Engineer: The target is small ribosomal subunit protein uS17c from Oomycota: MKPFFGKIVSNKMQKSVLVEVARIVKDPKYGKYYKKTKKFMAHDEENVCNIGDFVRLSPTRPLSKRKRWNVEEITRKAEV

The starting antibody Fv, numbered sequentially along each chain, is: VH: EVKLEESGGGLVQPGGSMKLSCAASGFKFKYTRMDWVRQSPEKGLEWVAEIDLEKNDYATNYAESVKGRFTISRDDSRSVVYLQMNNLKPEDTGIYYCTGGWRFYWGQGTTLTVSS VL: DIVLTQSPASLAVSLGQRATISCRASESLENDIQTYLNWFQQKAGQPPKFLIYAAANLNSGVPARFSGSGSGTDFSLIIHPVEEDDTAVYFCQQSYDTSTTFGGGTKLEIK

Computed backbone of the complex, before any changes:
Amino acid sequence: MKPFFGKIVSNKMQKSVLVEVARIVKDPKYGKYYKKTKKFMAHDEENVCNIGDFVRLSPTRPLSKRKRWNVEEITRKAEV
Amino acid sequence: EVKLEESGGGLVQPGGSMKLSCAASGFKFKYTRMDWVRQSPEKGLEWVAEIDLEKNDYATNYAESVKGRFTISRDDSRSVVYLQMNNLKPEDTGIYYCTGGWRFYWGQGTTLTVSS
Amino acid sequence: DIVLTQSPASLAVSLGQRATISCRASESLENDIQTYLNWFQQKAGQPPKFLIYAAANLNSGVPARFSGSGSGTDFSLIIHPVEEDDTAVYFCQQSYDTSTTFGGGTKLEIK
Repeated sequence: MKPFFGKIVSNKMQKSVLVEVARIVKDPKYGKYYKKTKKFMAHDEENVCNIGDFVRLSPTRPLSKRKRWNVEEITRKAEV
Repeated sequence: EVKLEESGGGLVQPGGSMKLSCAASGFKFKYTRMDWVRQSPEKGLEWVAEIDLEKNDYATNYAESVKGRFTISRDDSRSVVYLQMNNLKPEDTGIYYCTGGWRFYWGQGTTLTVSS
Repeated sequence: DIVLTQSPASLAVSLGQRATISCRASESLENDIQTYLNWFQQKAGQPPKFLIYAAANLNSGVPARFSGSGSGTDFSLIIHPVEEDDTAVYFCQQSYDTSTTFGGGTKLEIK
């Protein structure tokens, strides 16, 4: 699995964050582009991520049914 | 405010050595991967080296053109990234940028000239 | 390494018109999760500035007249309407590989 980055949209649970990833997809039938979003649950061992931070995620062993990603770095801090 | 400030550039003879420094502030440096990217008229923008976080044992990767000659390192307590450059070649001439956070952050650059 | 080929190398566009800059990759820059193509702006005497991530998402503070499109191997940066402040060199950049690479740049001038 290749690492990717996205924006933190929730950090309410201990050691867990919800990361939103947006990508542009071409409709194969009509050839038009549209935006898809998907949310990933990731592990934040030190609870250092804030809502609005951009983070890089990497694959990890399953920590729960939904948490298979680790926060590897904070790529861009949230704007205050 | 995020700030990356490079220093240490200058004129050096082929075969010489130079060490660049990058002072960082305004973000969580310890949790941010850091890179060096250089720019020259002939080759444009060229990634040079990267260094990972302490939790990943400060793992490094280098462009093939500099492997074995350049060493990237970091000091998290001082929030500084270094680039030690040995056996310099004229092809290494350019502006060297400190970058971080998957290239979201850039410094102003420091110029290295390798010439007789 | 993944080669990024930009076209044109330079263009001059009248104020208020549309500028279109192409970037073609030697292999696909996307998977099921993300597209790994970014755009940077570099004004004379300054470092590159992050404009667009993941092909089409504007970085914070970037005006809405900038947009990005494309998928797979073919990408475009579109500036409409072009303003005087847009005089710069524009680079595409891939982060699909660990060894990130940049396009050769496209110089935009305003008539």

Analyst: Every structure and binding verdict here comes from computation, not experiment.

Engineer: What does heavy Tyr31Trp/Arg33Tyr/Lys55Ile do?

Analyst: It gives a much poorer predicted binder, with no reliable pose. Originally, heavy Tyr31 hydrogen-bonds to target Glu46, Arg33 lies against target Arg56, and Lys55 bonds to the target Val71 backbone. Losing the hydroxyl and amine that can make such bonds may be costly.

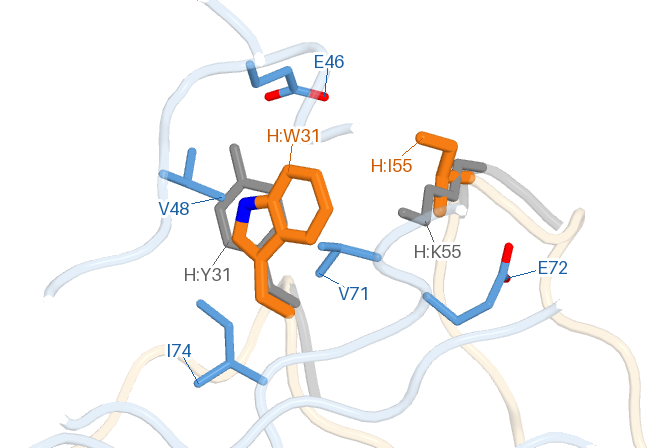
Heavy Tyr31Trp/Lys55Ile overlaid on the earlier pose near target Glu46 and Val71, with old side chains gray, new ones orange and target residues blue. Here and below, any dashes link polar atoms that lie close in one sampled model; the description keeps to bonds found in a majority of the models.

Engineer: And heavy Thr32Ser/Gly101Arg?

Analyst: This is also a much poorer predicted binder, and its placement is uncertain. Heavy Thr32 bonds to the target Ile74 backbone, as serine could. Gly101 in CDR-H3 only grazes target Glu73 and Thr75, but may leave little room for a side chain.

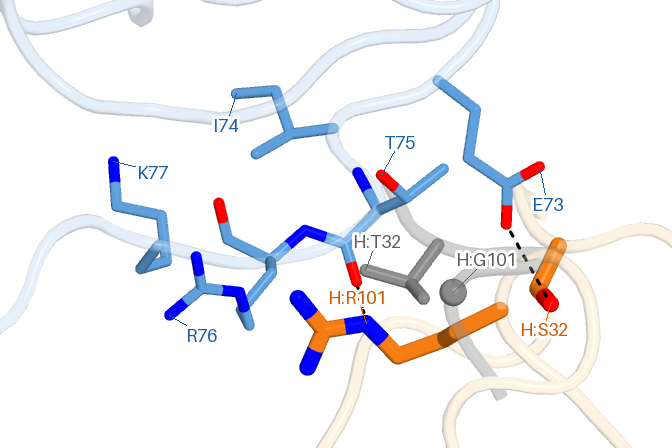
Heavy Thr32Ser/Gly101Arg beside target Glu73, Ile74 and Thr75.

Engineer: How about heavy Gly101Pro with light Ile33Asp/Ala56Ser?

Analyst: The mutant is a far poorer predicted binder, without a dependable pose. Light Ile33 rests on target Phe4, Phe40 and Trp69, an unlikely home for a charge, and light Ala56 touches target Ile24. Proline could also distort CDR-H3.

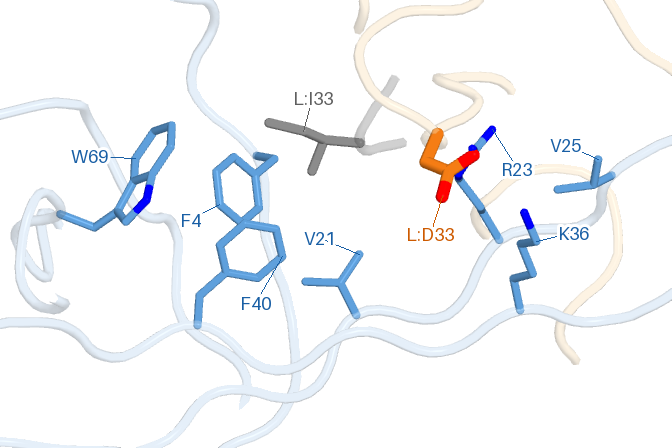
Light Ile33Asp overlaid on the earlier pose near target Phe4, Phe40 and Trp69.

Engineer: What about heavy Arg33Trp/Phe104Asp with light Tyr96Leu?

Analyst: They make a much poorer predicted binder that finds no convincing position. Removing heavy Arg33's charge from beside target Arg56 might help, but two rings go too: heavy Phe104 against target Phe5, Thr75 and Arg76, and light Tyr96 against target Lys2.

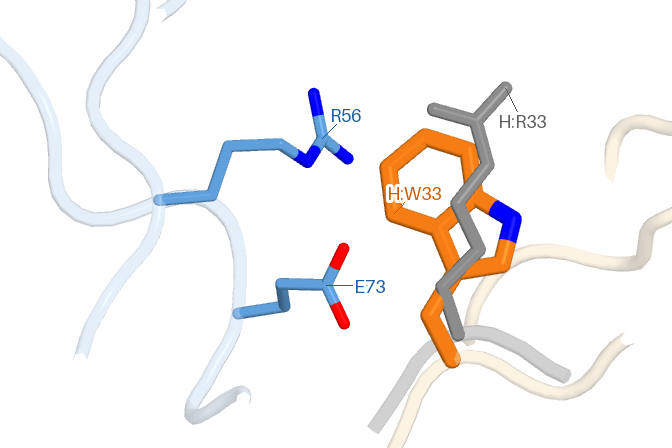
Heavy Arg33Trp overlaid on the earlier pose near target Arg56 and Glu73.

Engineer: And heavy Arg33Lys with light Ile33Tyr/Tyr96Trp?

Analyst: That is a better predicted binder and becomes the working design. Heavy Lys33 stays near target Arg56 but no longer presses against it, perhaps easing repulsion. Light Tyr33 keeps only target Phe4 of its three partners, while light Trp96 preserves the contacts with target Lys2. Heavy Trp102 gains a hydrogen bond to target Glu73. No single mutation can take the credit.

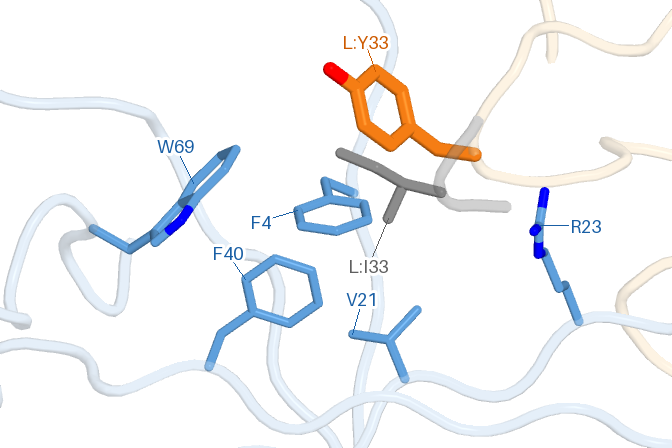
Light Ile33Tyr near target Phe4, Phe40 and Trp69.

Engineer: From there, heavy Phe104Asp with light Gln34Glu/Trp96Ser?

Analyst: The result is a much poorer predicted binder with an unresolved pose. It gives up rings against target Arg76 and Lys2. Light Gln34 also bonds to the target Phe5 backbone, beside Phe4 and Val21, where glutamate would lack an amide donor and could bury a charge.

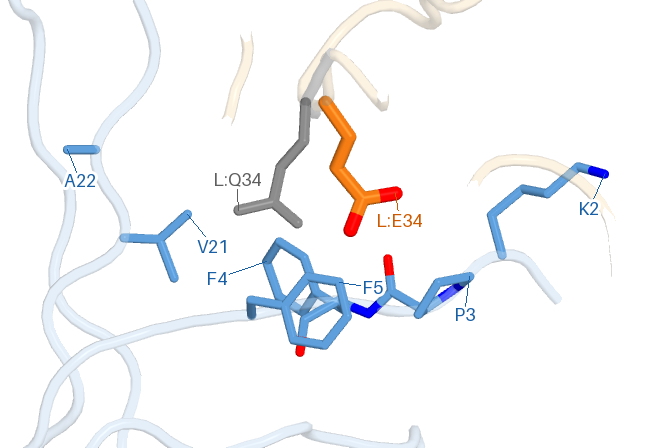
Light Gln34Glu overlaid on the earlier pose near target Phe4, Phe5 and Val21.

Engineer: What happens with heavy Tyr105Trp and light Asp32Ser/Asp97Asn?

Analyst: It becomes a far poorer predicted binder. Heavy Trp105 still lies against target Arg76 but loses tyrosine's bond to the target Lys77 backbone. Light Asn97 reduces a salt bridge with target Lys2 to a hydrogen bond, and light Trp96 loses its bond there. Light Ser32 keeps its backbone bond to target Arg23, so the other losses seem likelier causes.

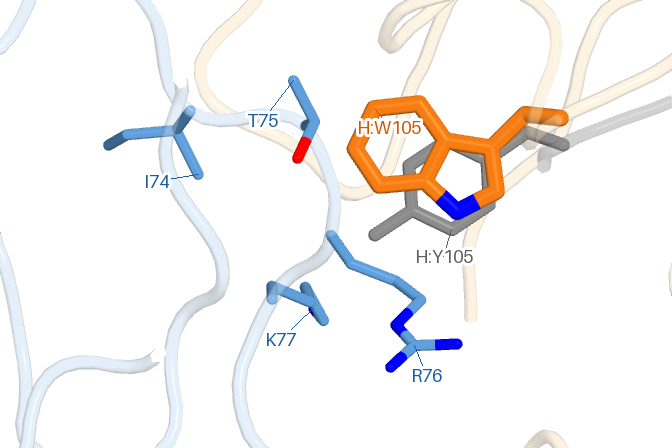
Heavy Tyr105Trp beside target Thr75, Arg76 and Lys77.

Engineer: And light Tyr33Asn/Asp97Gly?

Analyst: Again the mutant is a much poorer predicted binder, here without a trustworthy pose. It removes the ring against target Phe4 and the charge paired with target Lys2, plausibly loosening the hold on the target's N-terminus.

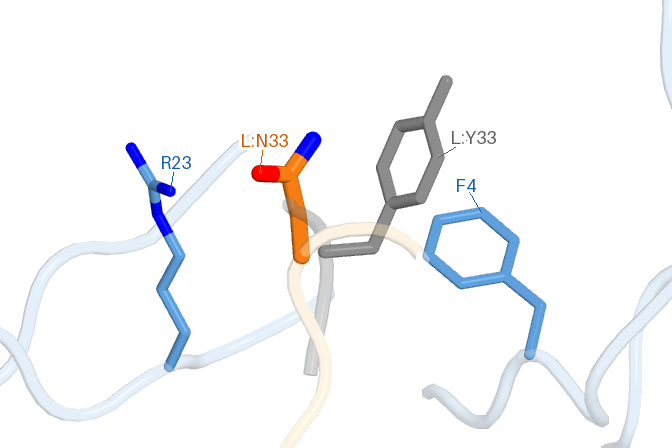
Light Tyr33Asn overlaid on the earlier pose near target Phe4 and Arg23.

Engineer: How does heavy Tyr105Phe with light Asn57Arg fare?

Analyst: It is a much poorer predicted binder, with no clear placement. Phenylalanine lacks the hydroxyl that can reach the target Lys77 backbone. Light Asn57 skims target Ala22, Ile24 and Lys35, so arginine there might be crowded or repelled.

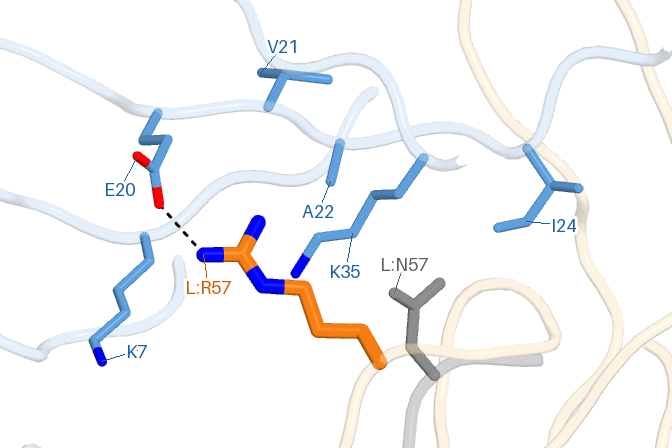
Light Asn57Arg near target Ala22, Ile24 and Lys35.

Engineer: What about heavy Leu53Thr/Lys55Phe in CDR-H2?

Analyst: A far poorer predicted binder results, its pose unsettled. Heavy Leu53 leans on target Glu73, and Lys55 bonds to the backbone of target Val71 and Glu72. Like isoleucine earlier, phenylalanine offers this acidic strand neither a side-chain donor nor a positive charge.

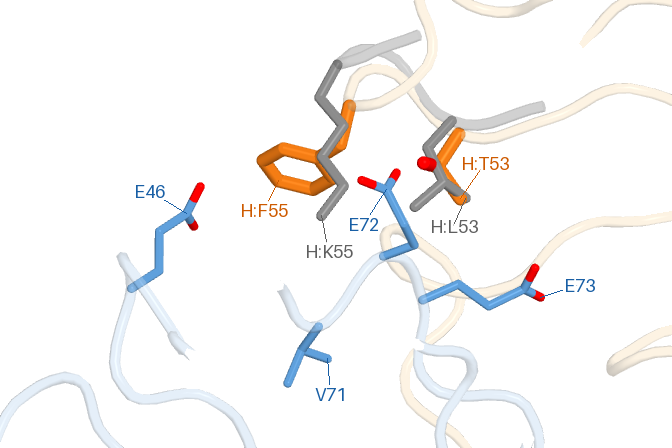
Heavy Leu53Thr/Lys55Phe overlaid on the earlier pose near target Val71, Glu72 and Glu73.

Engineer: And heavy Phe104Tyr with light Tyr53Asp/Ser99Pro?

Analyst: This mutant is a better predicted binder, so it takes over as the working design. Light position 53, in the framework, trades packing on target Phe54 for a salt bridge with target Arg76. Heavy Tyr104 keeps a ring against that arginine and light Phe50 joins it, although light Asn59 loses its bond there. Light position 99 has no steady contact before or after. Surrounding the arginine with rings and a countercharge plausibly explains the gain.

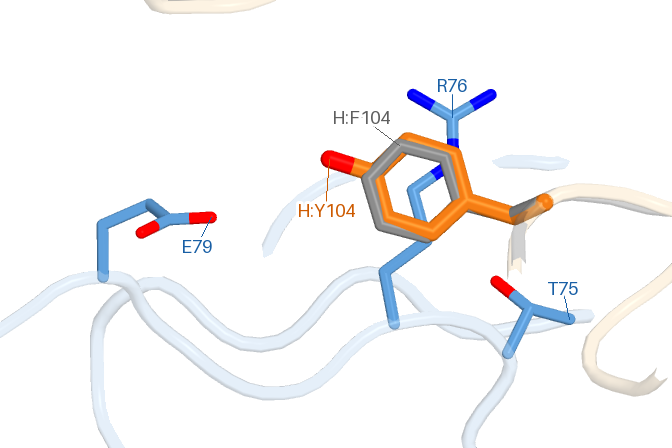
Heavy Phe104Tyr beside target Thr75, Arg76 and Glu79.

Engineer: What does heavy Gly26Asp with light Asn31Thr/Tyr36Val do?

Analyst: It makes a comparable predicted binder, and the working design stays. Heavy Asp26 adds a salt bridge to target Lys77, and light Thr31 settles against target Lys2. Light Val36 keeps only packing on target Pro3, losing tyrosine's hydrogen bond and its contacts with target Lys2 and Phe5. Gains and losses may cancel.

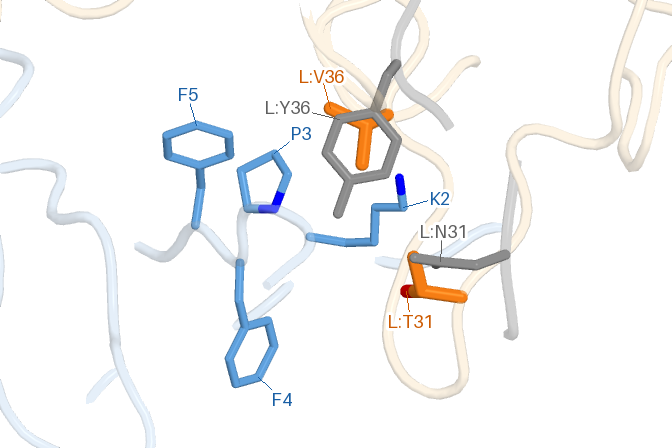
Light Asn31Thr/Tyr36Val near target Lys2, Pro3 and Phe5.

Engineer: And heavy Thr32Tyr with light Asp32Tyr?

Analyst: The pair yields a better predicted binder and is carried forward. Heavy Tyr32 replaces threonine's bond to target Ile74 with one to the target Lys77 backbone, while lying along target Ile74, Thr75 and Arg76. Light position 32 goes from grazing target Arg23 to bonding it through the backbone. Heavy Trp102 adds packing on target Glu73 and Thr75, though heavy Lys33 loses its bond to Glu73. Broader coverage of this strand probably helps.

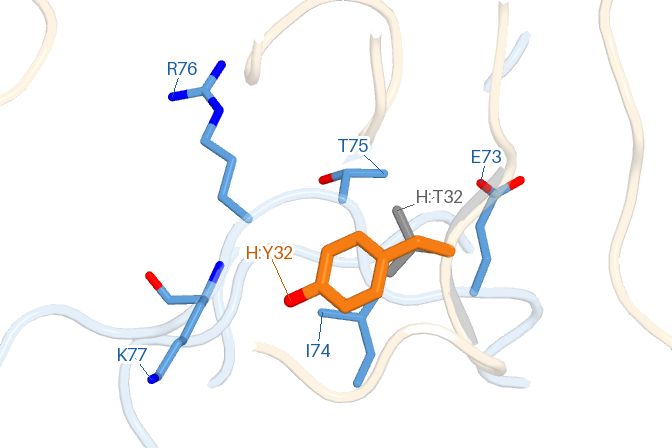
Heavy Thr32Tyr beside target Ile74, Thr75, Arg76 and Lys77.

Engineer: How about heavy Trp102Val with light Trp96Val?

Analyst: That is a much poorer predicted binder, lacking a credible pose. Heavy Trp102 spans target Pro3, Phe5, Arg56, Glu73 and Thr75, and light Trp96 covers target Lys2. Valine is probably too small for either role and cannot replace the indole's bond to target Glu73.

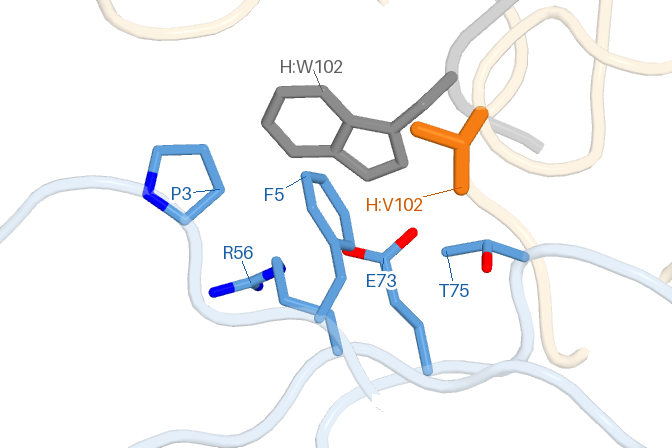
Heavy Trp102Val overlaid on the earlier pose near target Phe5, Arg56 and Glu73.

Engineer: And heavy Gly101Ser/Tyr104Trp with light Asp53Thr?

Analyst: It comes out a far poorer predicted binder. Heavy Ser101 gains a bond to the target Thr75 backbone, and Trp104 touches target Thr75 as well as Arg76. However, light Thr53 loses the salt bridge to Arg76 and light Phe50 its packing there, which may outweigh those additions.

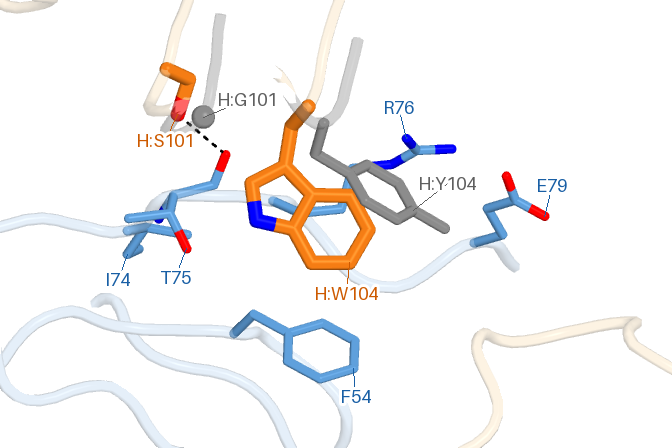
Heavy Gly101Ser/Tyr104Trp near target Thr75 and Arg76.

Engineer: What about light Gln34Trp/Tyr36Ser/Trp96Lys?

Analyst: These give a much poorer predicted binder. Light Trp34 still touches target Phe5 and Val21 but loses the bond to Phe5's backbone. Light Ser36 and Lys96 merely brush target Pro3, giving up their hydrogen bonds and packing. New contacts elsewhere apparently cannot compensate.

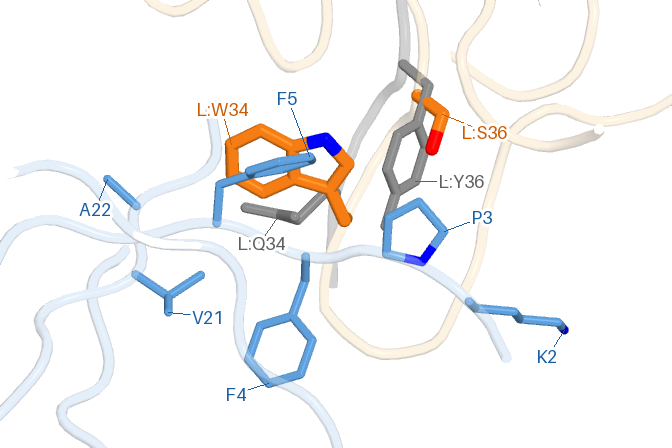
Light Gln34Trp/Tyr36Ser near target Lys2, Pro3 and Phe5.

Engineer: Which design is best overall?

Analyst: It carries heavy Thr32Tyr/Arg33Lys/Phe104Tyr and light Asp32Tyr/Ile33Tyr/Tyr53Asp/Tyr96Trp/Ser99Pro, and is a far better predicted binder than the start, with a confidently modelled interface.

Its sequence is: VH: EVKLEESGGGLVQPGGSMKLSCAASGFKFKYYKMDWVRQSPEKGLEWVAEIDLEKNDYATNYAESVKGRFTISRDDSRSVVYLQMNNLKPEDTGIYYCTGGWRYYWGQGTTLTVSS VL: DIVLTQSPASLAVSLGQRATISCRASESLENYYQTYLNWFQQKAGQPPKFLIDAAANLNSGVPARFSGSGSGTDFSLIIHPVEEDDTAVYFCQQSWDTPTTFGGGTKLEIK

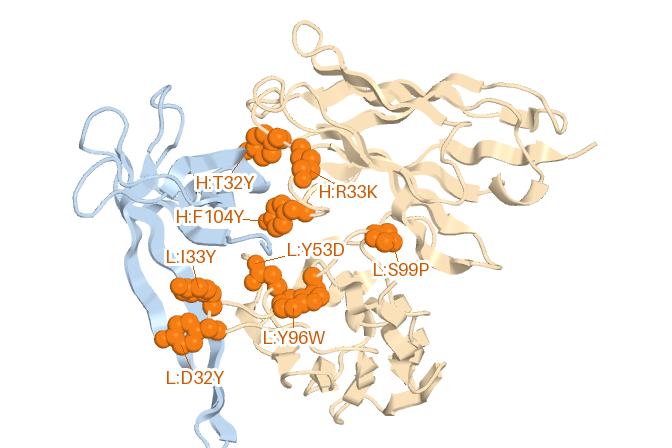
The final complex, with the target pale blue, the binder pale orange and changed side chains as orange spheres.

Engineer: So what does this target want?

Analyst: The predictions favor holding two regions, bridged by heavy Trp102. Along target Val71 to Lys77, they favor tyrosines at heavy 31, 32, 104 and 105 for packing and hydrogen bonds, lysine at heavy 55 for the acidic end, and aspartate at light 53 for target Arg76. At target Lys2 to Phe5, they favor rings at light 33 and 96, glutamine at light 34 for the backbone, and aspartate at light 97 for the lysine.

They disfavor removing those salt bridges, shrinking the tryptophans, dropping backbone-bonding groups at heavy 55 and 105, putting charge against target Phe4, or replacing heavy Gly101. Because mutations always come in groups, each single-position preference remains an inference.